# Mutating a nanobody against an AraC/XylS-type helix-turn-helix protein

The starting design is a 115-residue nanobody modelled against helices and adjoining loops of an HTH araC/xylS-type domain-containing protein from Bacteroidota. All structures and effects on binding described here are computed, not measured.

Target sequence, possibly one domain of the protein: MTYYQHIVLNLHRRLYPNEDIRARIIQAKRYIDRHYYLALSLDKMASEVFLSKFHFIRIYRKYYGKTPYAYLKEVRLARAKELLRSGMPIKDVCYAVGFDSIPSFTRLYKEWTGTSPGKQMSNSG

Starting design: QVQLQESGGGLVQPGGSLRLSCAASGSIYSIPFMGWYRQPPGKQREWVATIASNGREFYADSVKGRFAISRDNAKNTVYLQMNDLKPEDTAVYYCNALSRPPLSWGQGTQVTVSS

Predicted starting complex, target first:
Amino acid sequence: MTYYQHIVLNLHRRLYPNEDIRARIIQAKRYIDRHYYLALSLDKMASEVFLSKFHFIRIYRKYYGKTPYAYLKEVRLARAKELLRSGMPIKDVCYAVGFDSIPSFTRLYKEWTGTSPGKQMSNSG
Amino acid sequence: QVQLQESGGGLVQPGGSLRLSCAASGSIYSIPFMGWYRQPPGKQREWVATIASNGREFYADSVKGRFAISRDNAKNTVYLQMNDLKPEDTAVYYCNALSRPPLSWGQGTQVTVSS
Repeated sequence: MTYYQHIVLNLHRRLYPNEDIRARIIQAKRYIDRHYYLALSLDKMASEVFLSKFHFIRIYRKYYGKTPYAYLKEVRLARAKELLRSGMPIKDVCYAVGFDSIPSFTRLYKEWTGTSPGKQMSNSG
Repeated sequence: QVQLQESGGGLVQPGGSLRLSCAASGSIYSIPFMGWYRQPPGKQREWVATIASNGREFYADSVKGRFAISRDNAKNTVYLQMNDLKPEDTAVYYCNALSRPPLSWGQGTQVTVSS
């Protein structure tokens, strides 16, 4: 490989970032979508896609516009809404979707939906 | 989209037992919540039990201690073991999965508890 070929190849690598990192971030969102109901830490999520915790948070937010943990909360709250409408009691829904505190779940649910979990159940058909 | 088929209903005396089956047309491994519901005569459909893919079980207070939900991912089947049946348990029983989009309700299986 000539000197000029080496320079061109290095410039190409700088201009077109590794598609592997993009694939890992897409896989991270799929991982959250599939495992939101488990006890997930940022360390666990980052390790599943072979990134450091700091790198994972920064790249995920850059790609998706929100942190991985913010996305996890949104997925959990969306699934909680469906379970509440099915008639499942609030405390069971809270733990089923992966929250560990009923008061915290209630506050987050109301902030996200505008409706308390209790009112959501009574409004279900 | 996965389709669900309920079976195992019948006529039983009070105190008797039945085992309901919910057979899926495809894999249930990735479905985080599978559930049983029932519609008593002249009433709205109500939640009975739910099982998560990690094996956690949830029950309505009216059936707790008498009913047991289980899942067999290898057979793509969810079961409801119903013990100590009471006349109040008379209903059409349905299974469903929490999915997007929501699954249509099936025909259900009739459970009748009478002396």

Residues are numbered sequentially along each chain, not by an antibody scheme. The binder's CDR1 places P32 against target Y37, and F33 against target Y36, L83 and A96. CDR2 reaches target Y37, M88 and residues from D92 to A96, while CDR3 meets target R79, E82 and L83. In the framework, W47 and the binder's own Y37 cover target S86 to P89.

Each trial makes one mutation in the incumbent, the best design so far, which is replaced only when a variant ranks higher.

## Trial 1: L98H

Binder L98, in CDR3, rests on target E82 and L83. What does a more polar histidine do here?

Result: The variant ranks about the same, and leucine stays. H98 touches the same residues, and binder Y37 gains a hydrogen bond to target S86. The ring apparently substitutes for leucine's bulk.

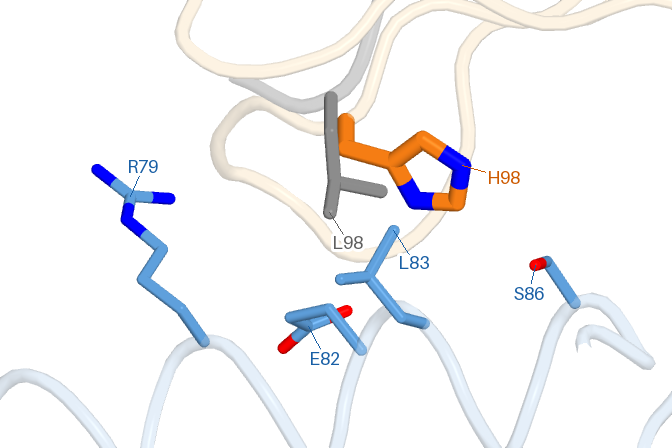
L98H near target R79, E82, L83 and S86, with the old side chain gray, the new one orange and target residues blue. Dashes in these pictures mark polar contacts in a single prediction; the text follows the consensus of the predictions, so the two can differ.

## Trial 2: F58K

In CDR2, binder F58 lies against target M88, D92 and A96. How does lysine compare?

Result: Predicted binding is far weaker, with no reliable placement of the binder. Lysine could in principle pair with D92, but probably cannot replace the ring's nonpolar packing.

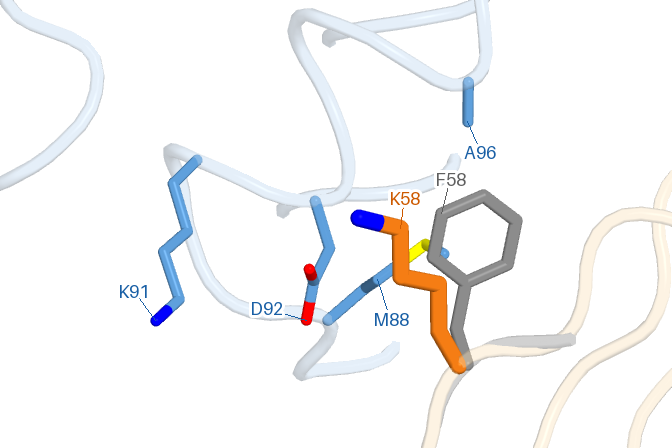
F58K laid onto the earlier design's pose, beside target M88, K91, D92 and A96.

## Trial 3: F33E

Binder F33, in CDR1, sits among target Y36, L83 and A96. What happens with glutamate?

Result: The design ranks far lower, and its bound position is uncertain. Burying a charge in this hydrophobic patch is likely costly.

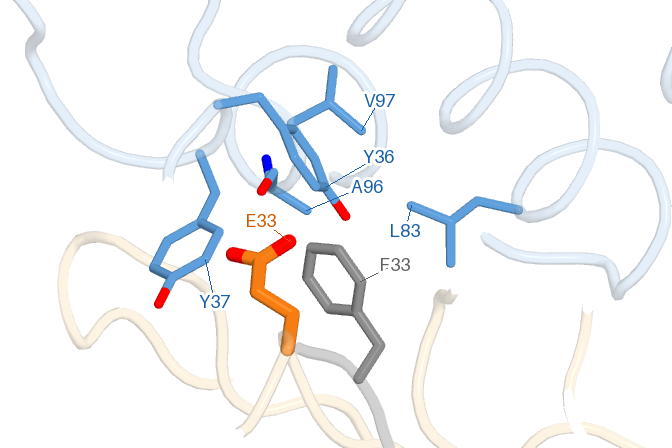
F33E with target Y36, Y37, L83, A96 and V97.

## Trial 4: F33A

What if the same ring, against target Y36, L83 and A96, becomes a small, nonpolar alanine?

Result: This variant is also predicted to bind far more weakly and has no dependable pose. Since alanine adds no charge, the ring itself appears to matter.

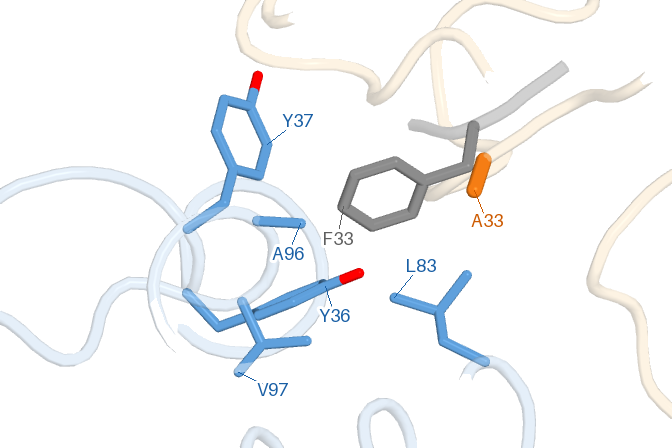
F33A with target Y36, Y37, L83, A96 and V97.

## Trial 5: F58L

Binder F58 covers target M88, D92 and A96. How does leucine, hydrophobic but not aromatic, fare there?

Result: It ranks far lower, and the model settles on no clear complex. Together with F58K, this suggests that the surface needs a broad, flat ring.

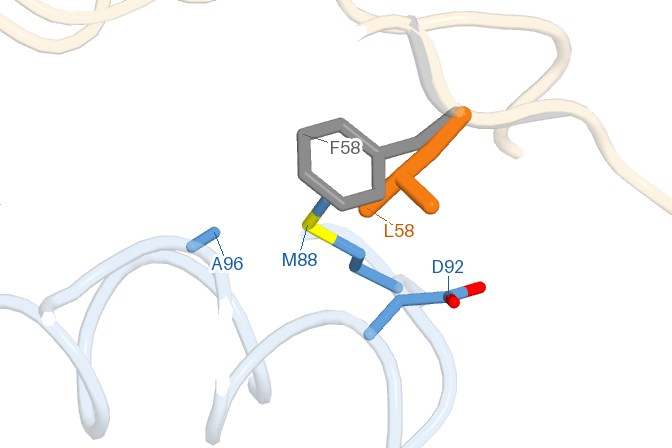
F58L laid onto the earlier design's pose, beside target M88, D92 and A96.

## Trial 6: Y29D

Binder Y29, in CDR1, makes no consistent contact with the target. What follows from changing it to aspartate?

Result: The variant is predicted to bind far more tightly and becomes the incumbent. D29 has no consistent partner either. Elsewhere, binder F33 gains target Y37, binder Y37 hydrogen-bonds to target S86, and binder W47 trades target G87 for D92. Binder R100 also leaves the vicinity of like-charged target R79. The interface may be better seated, but no direct contact explains the gain.

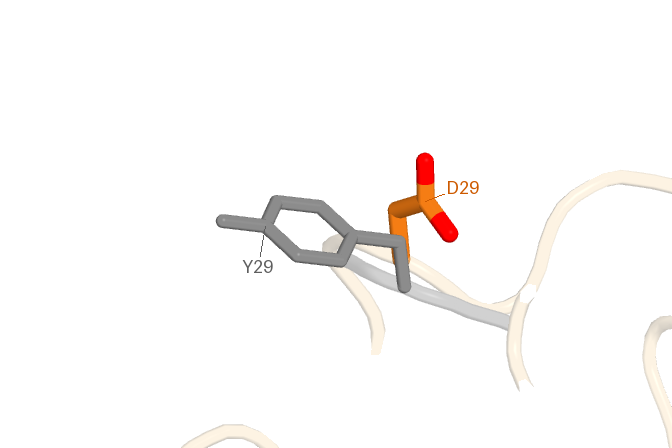
Y29D, with no target residue close enough to draw.

## Trial 7: N54G

In the incumbent, N54 of CDR2 leans on target Y37 and L38. What does removing its side chain do?

Result: The design ranks far lower. G54 only grazes target Y37, the binder shifts, and contacts including binder T50 with target M88 disappear. Asparagine may help hold CDR2 in position.

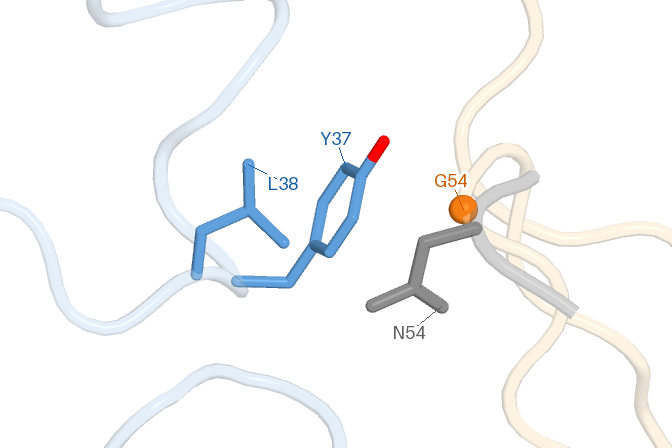
N54G beside target Y37 and L38.

## Trial 8: P101R

Binder P101, in CDR3, contacts target R79 and E82. How does arginine fare beside these opposite charges?

Result: Binding is predicted to be far weaker. R101 merely brushes R79 and forms no salt bridge with E82. The backbone of binder S99 gains a hydrogen bond to R79, but the bond to target S86 is lost, as is binder N54's contact with target Y37. Charge repulsion or an altered loop shape could be responsible.

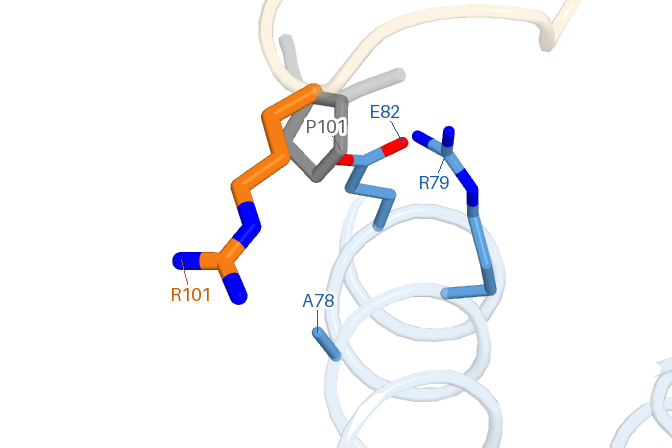
P101R beside target A78, R79 and E82.

## Trial 9: N54F

What if binder N54, resting on target Y37 and L38, grows into phenylalanine?

Result: It ranks far lower. F54 keeps target Y37, but the binder moves, pulling its P32 off target Y36 and Y37 and its F33 off target Y37. With glycine also disruptive, a modestly sized side chain seems to fit best.

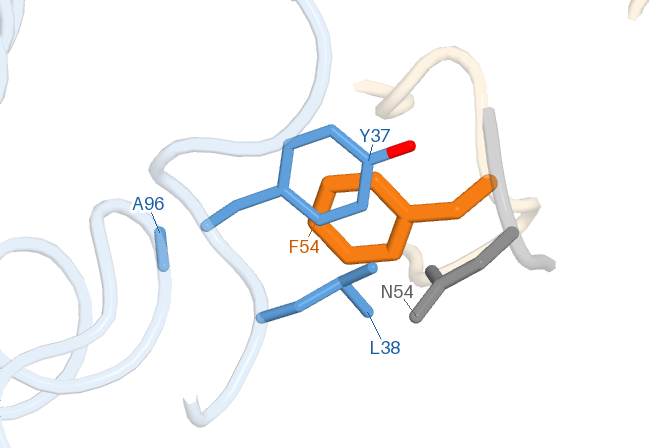
N54F beside target Y37, L38 and A96.

## Trial 10: R56I

Binder R56, in CDR2, hydrogen-bonds to the backbone of target Y95 and A96. What is the effect of isoleucine?

Result: The variant is predicted to bind far more weakly. I56 holds no lasting contact, and the binder's Y37, W47 and T50 each lose an interaction. Arginine probably anchors CDR2 to carbonyls near a helix end, which a short, nonpolar side chain cannot do.

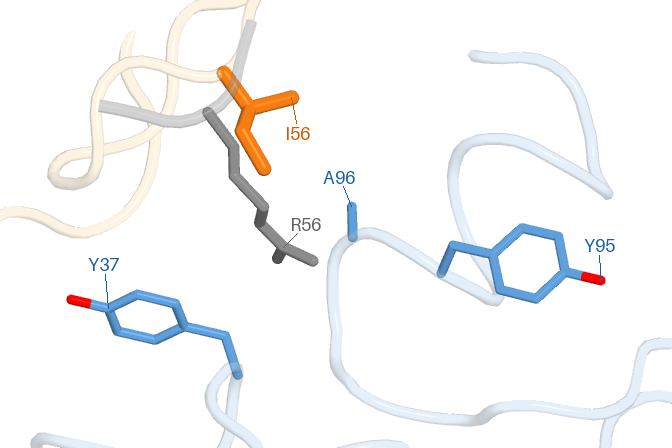
R56I beside target Y37, Y95 and A96.

## Trial 11: L98D

Binder L98 now touches target R79, E82 and L83. How does aspartate suit this mixed surface?

Result: The design ranks far lower and yields no trustworthy pose. Repulsion from E82 and lost packing against L83 likely outweigh any attraction to R79.

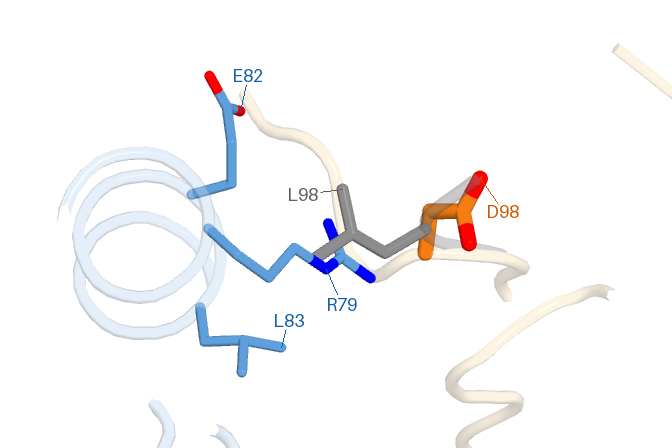
L98D beside target R79, E82 and L83.

## Trial 12: L98M

What if flexible methionine takes the place of binder L98 against target R79, E82 and L83?

Result: Predicted binding is weaker. M98 retains those partners, but binder L103 loses its packing and backbone hydrogen bond with E82, and binder W105 leaves target S86. The longer side chain may displace its neighbors.

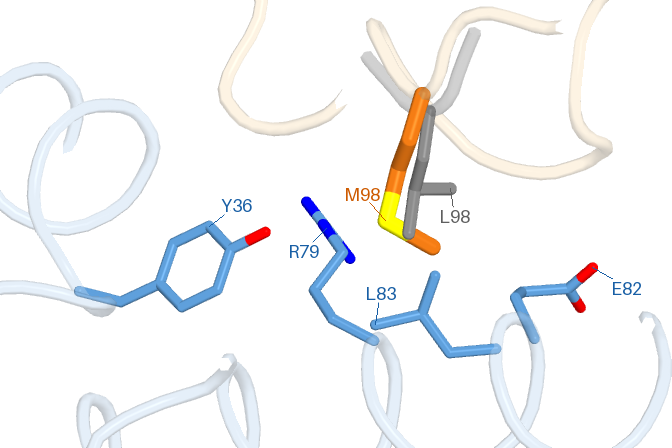
L98M beside target Y36, R79, E82 and L83.

## Trial 13: L98V

Binder L98 spans target R79, E82 and L83. How does valine, another branched hydrophobic residue, compare?

Result: Valine ranks far lower. It reaches only L83, and the binder's F33, N54 and P101 also lose contacts. Reach seems important, since short valine and aspartate cost more than histidine or methionine.

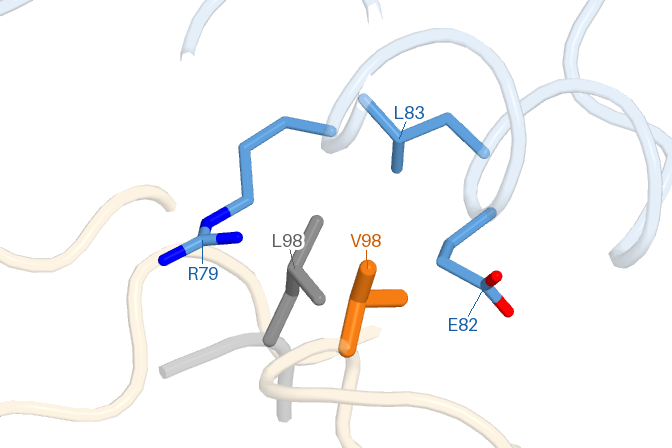
L98V beside target R79, E82 and L83.

## Trial 14: S99W

Binder S99, in CDR3, lightly touches target R79. What does a large tryptophan ring do there?

Result: The design is predicted to bind far more weakly, and its placement is unreliable. There may be too little room for the ring, though no contacts are available to confirm this.

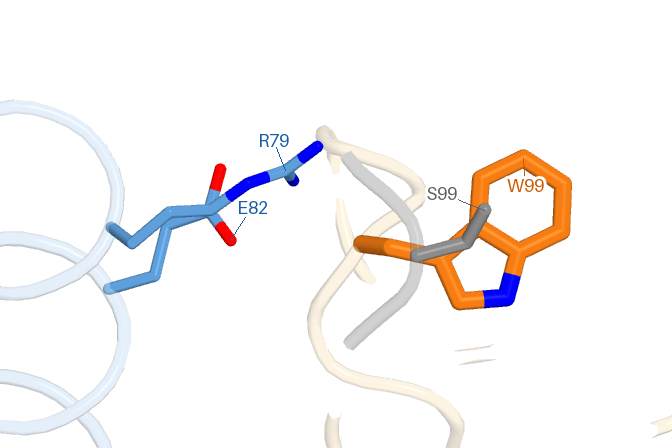
S99W beside target R79 and E82.

## Trial 15: P102G

Binder P102, in CDR3, just grazes target E82. What happens when rigid proline becomes flexible glycine?

Result: The variant ranks higher, so P102G joins Y29D in the incumbent. G102 only brushes target R79, and binder P101 leaves R79 and E82. Binder D29 gains a salt bridge with target R34 and binder Y37 meets target G87, although binder R100 approaches like-charged target K29. A freer CDR3 plausibly lets the rest of the interface settle.

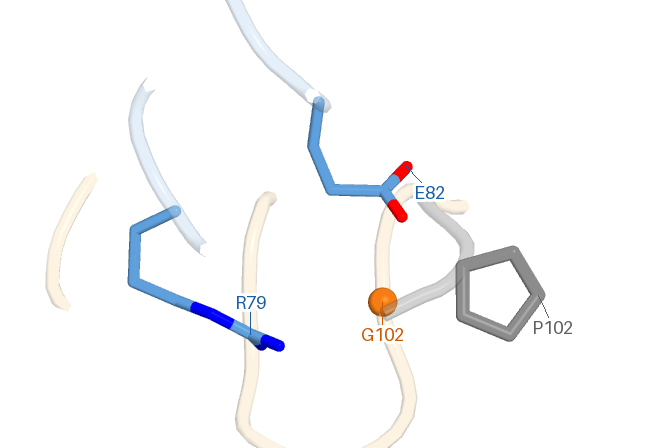
P102G beside target R79 and E82.

## Trial 16: P32Y

Binder P32, in CDR1, lies against target Y36 and Y37. How does a tyrosine fare beside those rings?

Result: It ranks far lower. Y32 keeps both contacts, adds target R34 and hydrogen-bonds to the backbone of target D33. However, the salt bridges from binder D29 to R34 and from binder R100 to D33 vanish. The bulky ring may crowd out interactions worth more than those it adds.

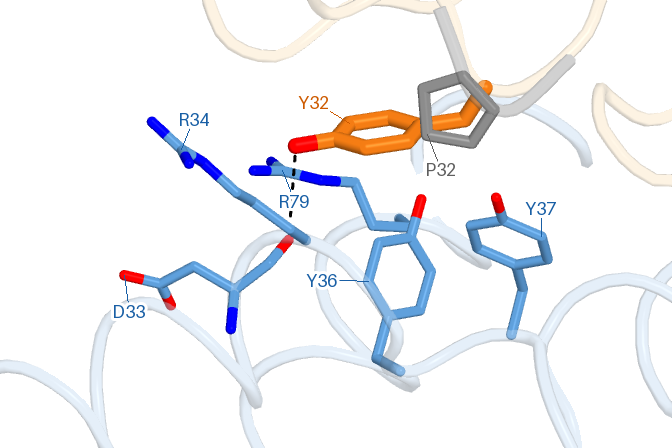
P32Y beside target D33, R34, Y36, Y37 and R79.

## Trial 17: D29E

Binder D29 forms a salt bridge with target R34. What does lengthening it to glutamate do?

Result: The variant is predicted to bind more weakly. E29 has no stable contact with the target, suggesting that the position of the charge matters as well as its sign.

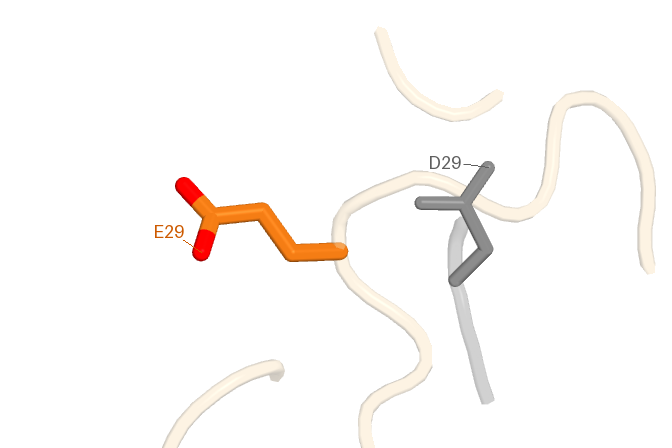
D29E, with the old binder laid onto the new pose and no target residue close enough to draw.

## Trial 18: P32T

What if binder P32, against target Y36 and Y37, becomes a small, polar threonine?

Result: The design is predicted to bind more tightly and becomes the incumbent. T32 keeps both tyrosines, adds packing against target R34 and hydrogen-bonds to Y36. Binder S53 loses its hydrogen bond to target Y37, and binder F58 leaves target D92. Threonine probably helps by adding a polar interaction without tyrosine's bulk.

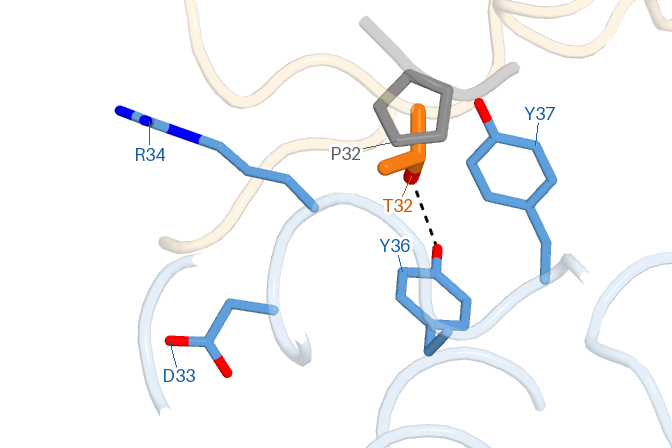
P32T beside target D33, R34, Y36 and Y37.

## What this target wants from a binder

The best design carries Y29D, P32T and P102G. It ranks far higher than the start, and its interface is predicted with confidence.

Final design: QVQLQESGGGLVQPGGSLRLSCAASGSIDSITFMGWYRQPPGKQREWVATIASNGREFYADSVKGRFAISRDNAKNTVYLQMNDLKPEDTAVYYCNALSRPGLSWGQGTQVTVSS

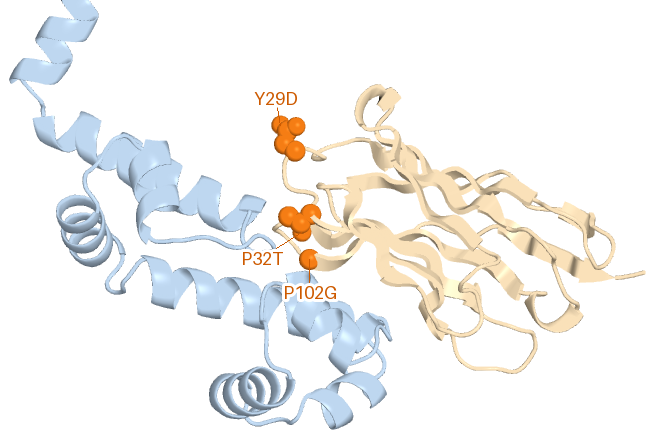
The whole final complex, with the target pale blue, the binder pale orange and side chains that differ from the start as orange spheres.

The predictions favor aromatic rings at binder positions 33 and 58: F33 against target Y36, Y37, L83 and A96, and F58 against target M88 and A96. Around them, they favor a modestly sized N54 on target Y37 and L38, a long hydrogen-bond donor at 56 for the backbone of target Y95, and leucine's reach at 98 across target R79, E82 and L83. Histidine is tolerated at 98 in the starting design. The binder's framework residues Y37, W47 and W105 cover target S86, M88, P89 and D92, though no trial tests them.

The predicted gains come from the edges of this core: aspartate at binder position 29, a compact hydrogen-bonding residue at 32 and glycine at 102. The predictions argue against removing either central ring or R56, shortening 98, placing glycine at 54 or arginine at 101, and adding large rings at 32, 54 or 99.